The target was a transcriptional regulator from Acidobacteriota, possibly a single domain of the protein.

Target sequence: MLHAIADPTRRRILQALKEKGACSIGKEVGLCACDIEQRVRLSQPTISHHMAILNKAGLVEARKQGQWMWYRRNEAALHELARNLRDEL

Starting binder sequence: MKESKFALIIELYLIMGDDEEAEEEGIYVIKAYLKHMRKNGKSREEAYEYLKSVVDEEDRELLKRMFKRALS

Folding the sequences together gives this model.
């Protein structure tokens, strides 16, 4: 879990995913891979790598929508992670 | 308790944004952070500058709001 959020780039990706209504393919929540690329200025292979790490940790959901990859945050998992870290204070 | 751990937790709450529960929880952590920094001889201004230096520029306005609320 901490490995997934230790990287500043993955935290920037999570930040980009909080914007409602920003999805170029009409999704209410989440972003397609091209939206993420424009926001964080990373190559698609690099984004795929980071999203796989976030998905394996349960922090993002990934779906294939036609020929597009679409991602959204798992808000409950993020809250739980933050609370678990807080409780270690 | 190390300031970098506080900063990570605070950043997670900033990333969650838009959620009043998350904002309230983040403010609680900022209060604990301020107590820790005071114990280590740091002013409120020094504590704020550290957080500002480690968070994403896009989060600075939300950080400022939450920090102000933690001081009130």
């Amino acid at each position: 879990m901490l490995h997934a959020i230790a990287d500043p780039t993955r935290r920037r990706i999570l930040q980009a995913l909080k914007e409602k209504g920003a999805c170029s393919i009409g999704k209410e929540v989440g972003l397609c891979a091209c939206d993420i690329e424009q926001r964080v200025r990373l190559s698609q292979p690099t984004i795929s790598h980071h999203m796989a790490i976030l998905n394996k940790a349960g922090l993002v959901e990934a779906r294939k929508q036609g020929q597009w990859m679409w991602y959204r945050r798992n808000e409950a998992a993020l809250h739980e992670l933050a609370r678990n870290l807080r409780d270690e204070l | 308790m190390k300031e970098s751990k506080f900063a990570l937790i605070i950043e997670l709450y900033l990333i969650m944004g838009d959620d009043e529960e998350a904002e309230e929880e983040g403010i609680y952590v900022i209060k604990a952070y301020l107590k820790h920094m005071r114990k280590n001889g740091k002013s409120r201004e020094e504590a704020y500058e550290y957080l500002k230096s480690v968070v994403d520029e896009e989060d600075r306005e939300l950080l400022k709001r939450m920090f102000k609320r933690a001081l009130s």

All structures and effects on binding here are a prediction model's estimates, presumably reasonable but not measured.

In trial 1, the edit Y13L in the binder's first helix lowered predicted affinity relative to the starting design. Both tyrosine and leucine lay against target A82, so no lost contact accounted for the drop. The broad aromatic ring may have covered the surface around this small target residue better than leucine could. Y13 was retained.

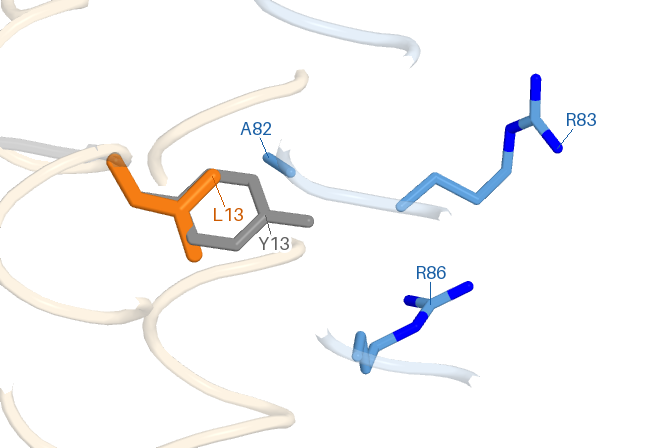
Binder edit Y13L, with the old side chain in gray, the new one in orange and target A82, R83 and R86 in blue. Throughout, dashed lines are the polar contacts of just the one model drawn; the text goes by what most predictions agree on, which may be fewer bonds.

Trial 2 made the edit E11A, also in the first helix, and predicted affinity was essentially unchanged. The glutamate had rested against target R11 and formed a salt bridge with it, whereas alanine only grazed that arginine. New contacts elsewhere may have compensated: binder L8 reached target A6, and binder Y13 and M16 engaged target A82 through a hydrogen bond and packing, respectively. The salt bridge appeared dispensable, but the edit was not kept.

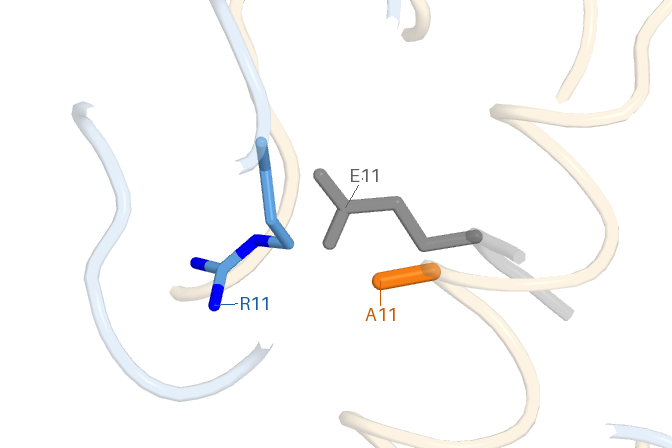
Binder edit E11A beside target R11.

With Y13V, trial 3 came out far behind the starting design in the prediction. Unlike tyrosine, which lay against target A82, valine made no lasting contact with the target, and neighboring binder L12 lost its hold on target I5. Contacts gained by binder V29 and E58 did not make up the difference. Valine is shorter than leucine and less suited to a helix, which may explain why it cost more at this position.

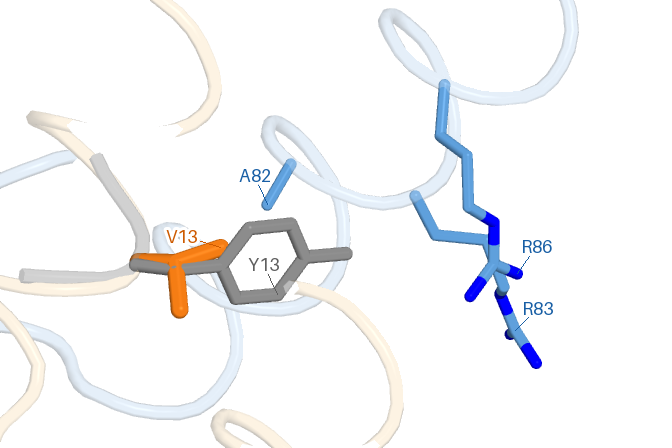
Binder edit Y13V with target A82, R83 and R86.

Trial 4 combined E11A/I15E/Y28F, spanning the first two helices, and the result was expected to be a much weaker binder. The binder could not be placed reliably on the target, so its new contacts were unknown. Beforehand, binder I15 had nestled against target R11 and L14, while binder Y28 had no consistent partner. Because E11A alone had been neutral, a charge at the hydrophobic I15 site was a plausible cause, although the trial did not isolate it. The starting design remained the best design so far.

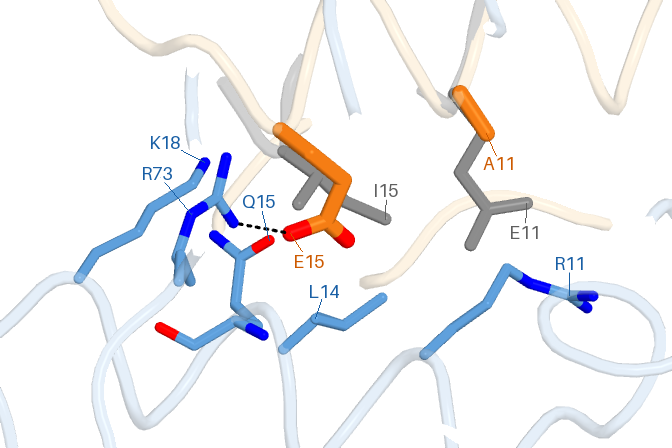
Binder edits I15E and E11A with target R11, L14, Q15, K18 and R73.

In trial 5, D59N in the fourth helix raised predicted affinity. The aspartate had formed a hydrogen bond with target Q15 and a salt bridge with target K18; asparagine kept only the hydrogen bond. Binder E11 also lost its packing against target R11, so the contacts did not explain the gain. One possibility is that a neutral amide was less costly than a carboxylate to withdraw partly from water. D59N was carried forward.

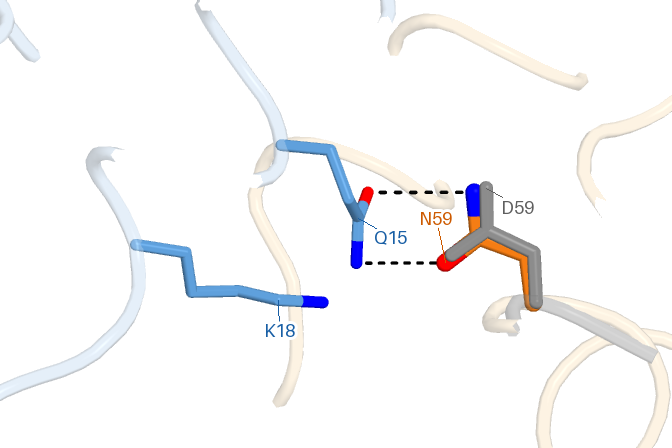
Binder edit D59N near target Q15 and K18.

Trial 6 added M16L/A32K/D56L and came out ahead of the best design so far in the prediction. In the first helix, L16 preserved methionine's contacts with target L78 and H79. In the second, K32 reached target L89, where alanine had made no stable contact. In the loop before the fourth helix, L56 settled against target R11 and R12, whereas aspartate had only brushed R12.

Arginine has a hydrocarbon stem and a flat end group, both of which can support a nonpolar neighbor such as leucine. Elsewhere, binder K5 met target L2, binder L8 exchanged target I5 for A6, and binder E11 again lay along target R11. This trial could not divide the credit among the edits, and all three were carried forward.

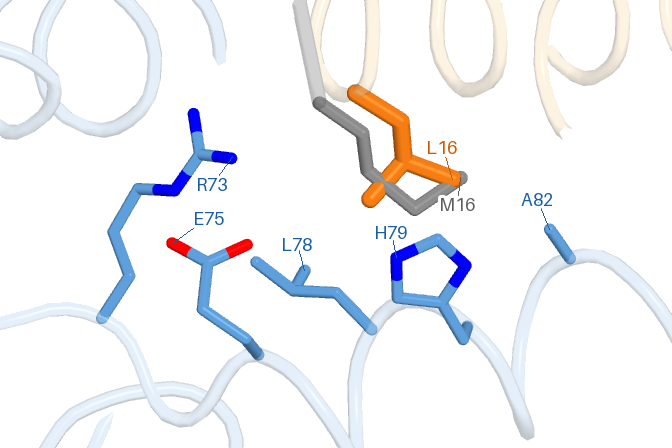
Binder edit M16L with target R73, E75, L78, H79 and A82.

Trial 7 tested L56M in that loop and came out about level in the prediction. Methionine maintained leucine's contacts with target R11 and R12 and extended to Q15, while packing along the binder's first helix rearranged. Either nonpolar side chain seemed able to cover this patch, and the longer reach brought no net benefit. Leucine stayed.

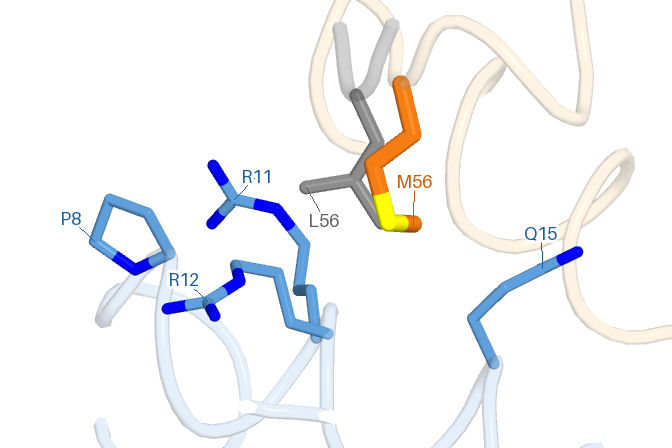
Binder edit L56M with target P8, R11, R12 and Q15.

Trial 8 introduced I9K in the first helix, and predicted affinity fell sharply. Isoleucine had sat against target L85 and L89. Lysine still touched both and added a hydrogen bond to the L85 backbone, but binder K5, I15 and V29 lost contacts with target L2, K18 and R86, respectively. Placing a charge among leucines probably cost more than the hydrogen bond returned, and the edit was dropped.

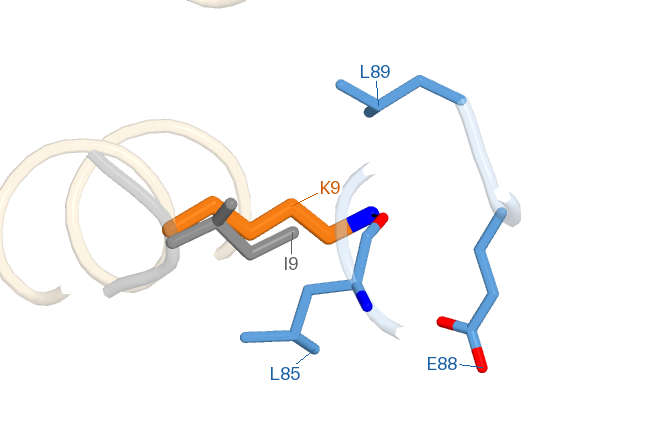
Binder edit I9K beside target L85, E88 and L89.

The neighboring edit L8A, in trial 9, left predicted affinity about where it was. Leucine had contacted target L2, A6 and R11, while alanine only skimmed L2, I5 and R11. Binder L56 also lost contact with target R11, but binder I15 and E25 gained packing against target Q15 and R83, respectively. Despite its place in the interface, the bulk of L8 appeared to contribute little overall. The edit was not adopted.

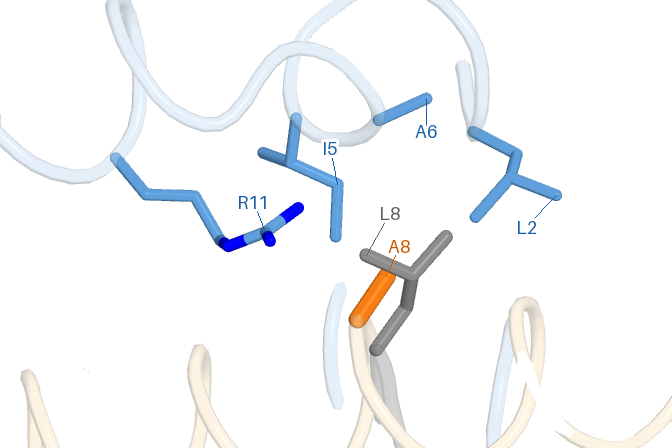
Binder edit L8A with target L2, I5, A6 and R11.

In trial 10, I15E/L16F/V54Q came out far behind in the prediction. Binder E15 formed a salt bridge with target R73 and touched Q15, but gave up isoleucine's packing against target R11 and L14 and its backbone hydrogen bond to R73. Binder F16 kept target L78 and H79 and added A82, whose backbone lost a hydrogen bond from binder Y13. Position 54, in the binder's third helix, remained at the fringe of target R11.

Both designs containing I15E had thus fared very poorly, suggesting that a salt bridge could not replace the nonpolar fit. The accompanying edits could also have contributed, and none was kept.

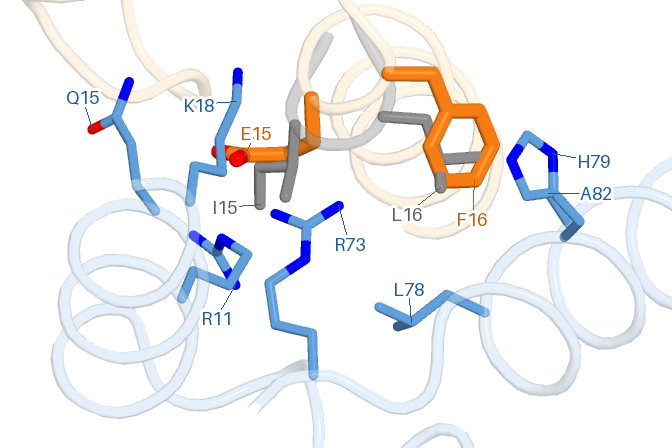
Binder edits I15E and L16F with target R11, Q15, K18, R73, L78, H79 and A82.

Trial 11 placed M1F/K5E/E11K at the binder's N terminus and in its first helix, giving what was expected to be a weaker binder. F1 retained methionine's contact with target L89 and added E88. Binder K5 had formed a salt bridge with target E88 and touched L2, but E5 did neither. Binder K11 still lay against target R11, now with like charges close together in place of a salt bridge, and binder L8 slipped away from target A6 and R11. Repulsion from either charge reversal was a plausible cause, though the effects were not separated. The set was discarded.

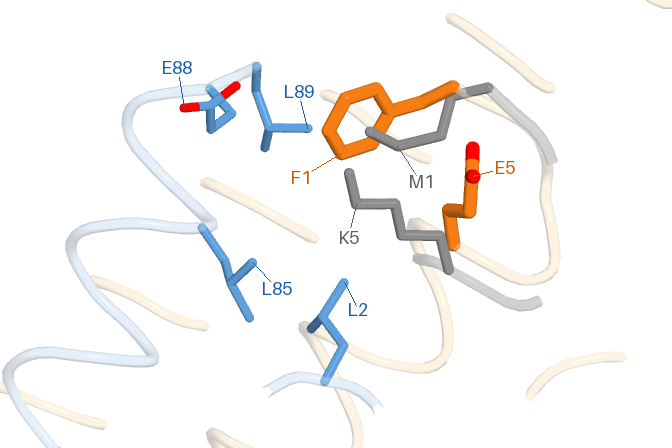
Binder edits M1F and K5E with target L2, L85, E88 and L89.

Trial 12 restored the original loop residue with L56D, and predicted affinity fell. Leucine's packing against target R11 and R12 gave way to a glancing contact with R12, and the contacts that binder K5, L8 and E11 had gained in trial 6 disappeared. This reversal isolated L56 as a useful part of that earlier combination, and it was retained. Together with the tolerance of methionine, the result suggested that nonpolar coverage served better here than a short acidic side chain, despite the nearby positive charges.

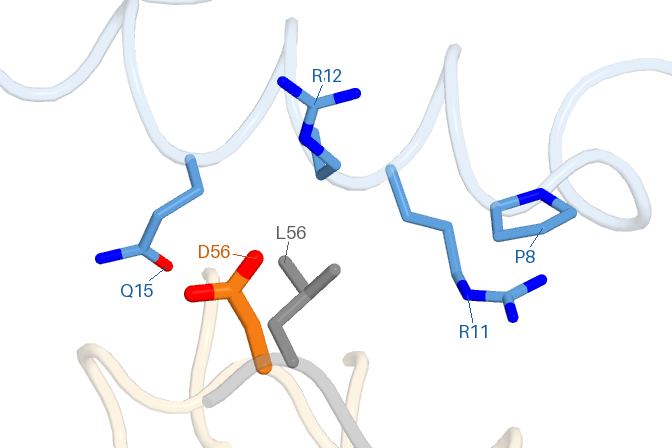
Binder edit L56D with target P8, R11, R12 and Q15.

With L16K in the first helix, trial 13 came out behind the best design so far in the prediction. Leucine had fitted against target L78 and H79, whereas lysine made only marginal contact with those residues and with target K18, R73 and A82. A new backbone hydrogen bond from binder V54 to target R11 was not enough to compensate. A positive side chain probably suited neither the nonpolar patch nor its basic surroundings, and L16 stayed.

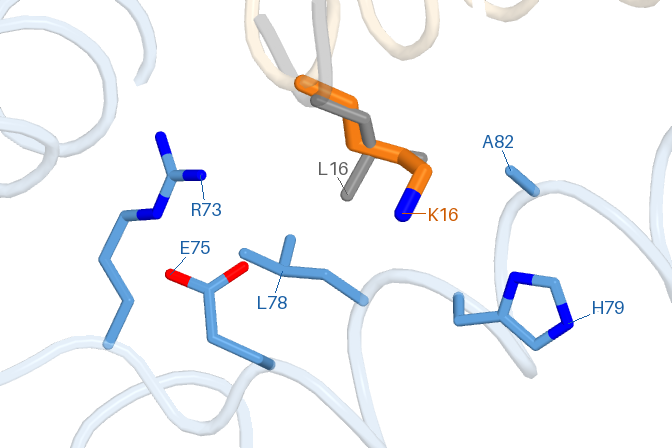
Binder edit L16K with target R73, E75, L78, H79 and A82.

Trial 14 made the edit A22Y in the second helix, and predicted affinity rose. Alanine had scarcely reached target H79, but tyrosine rested against it, and binder E25 gained a hydrogen bond to the same histidine. The aromatic ring probably filled space that alanine had left open. Elsewhere, binder V54 gained a backbone hydrogen bond to target R11, while binder K5 left target L2 and binder Y13 lost its hydrogen bond to the backbone of target A82. A22Y was carried forward.

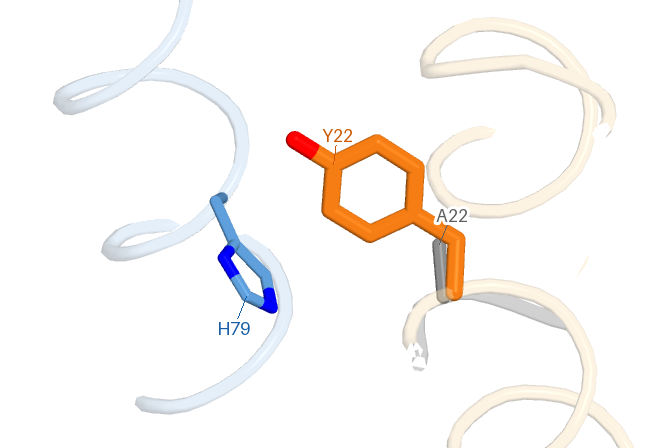
Binder edit A22Y beside target H79.

In trial 15, the first-helix edit I15Y produced what was expected to be a far weaker binder. Tyrosine preserved isoleucine's contacts with target R11 and L14 and the backbone hydrogen bond to R73, so the immediate partners did not explain the loss. Farther away, binder L14 gained a backbone hydrogen bond to target K18, but binder L8, V54 and L56 lost contacts with target A6, R11 and Q15, respectively. The larger ring may have fitted only by disturbing the surrounding interface. I15 was retained.

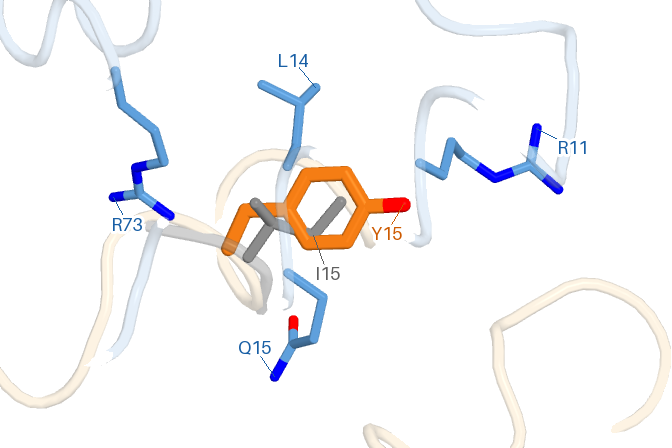
Binder edit I15Y with target R11, L14, Q15 and R73.

Trial 16 changed the second helix with Y22R/E25D/V29A, and predicted affinity fell. Binder R22 replaced aromatic packing against target H79 with a hydrogen bond. Binder D25 traded glutamate's hydrogen bond to that histidine for a salt bridge with target R86, and binder A29 lost valine's contact with R86, merely brushing target L89. Binder L12, L16 and L56 also lost some packing, although binder Y13 gained hydrogen bonds to the target backbone. The new polar interactions apparently did not repay the lost packing, but no single edit could be blamed. The set was not kept.

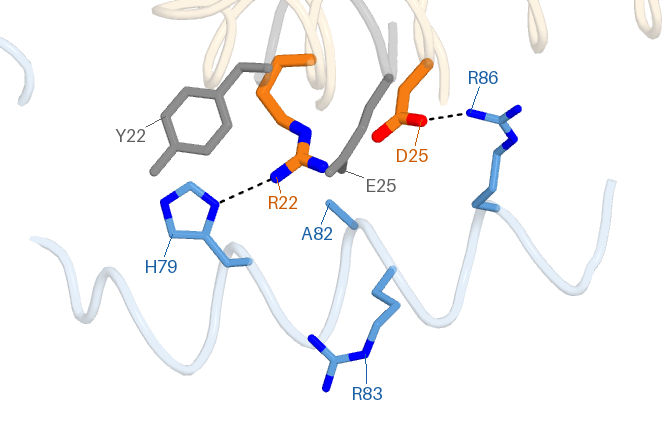
Binder edits E25D and Y22R with target H79, A82, R83 and R86.

The best design overall came from trial 14 and carried M16L/A22Y/A32K/D56L/D59N. It was expected to be a much stronger binder than the starting design, and its interface was modelled with confidence.

Final binder sequence: MKESKFALIIELYLILGDDEEYEEEGIYVIKKYLKHMRKNGKSREEAYEYLKSVVLEENRELLKRMFKRALS

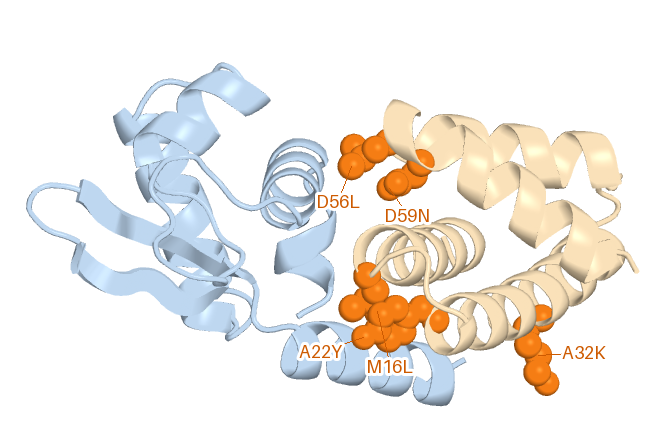
The whole final complex, with the target in pale blue, the binder in pale orange and side chains that differ from the start as orange spheres.

Taken together, the predictions favored a largely nonpolar face on the binder's first helix. This comprised isoleucine at position 9 against target L85 and L89, tyrosine at 13 over target A82, isoleucine at 15 against target R11 and L14, and a nonpolar residue such as leucine at 16 against target L78 and H79. Binder L12 joined this face by contacting target I5, L81 and A82, but was never edited. Around that core, the predictions preferred tyrosine at binder position 22 against target H79, leucine or methionine at 56 along target R11 and R12, and asparagine over aspartate at 59 beside target Q15.

Binder positions 8 and 11 each tolerated alanine. The predictions disfavored lysine at 9 or 16, smaller aliphatic residues at 13, tyrosine at 15 and aspartate at 56. Combined edits argued, less certainly, against glutamate at 15, reversed charges at 5 and 11, and giving up the packing at 22 and 29. Although the target's site was rich in arginine, predicted affinity generally depended more on well-fitted nonpolar and aromatic side chains than on additional salt bridges.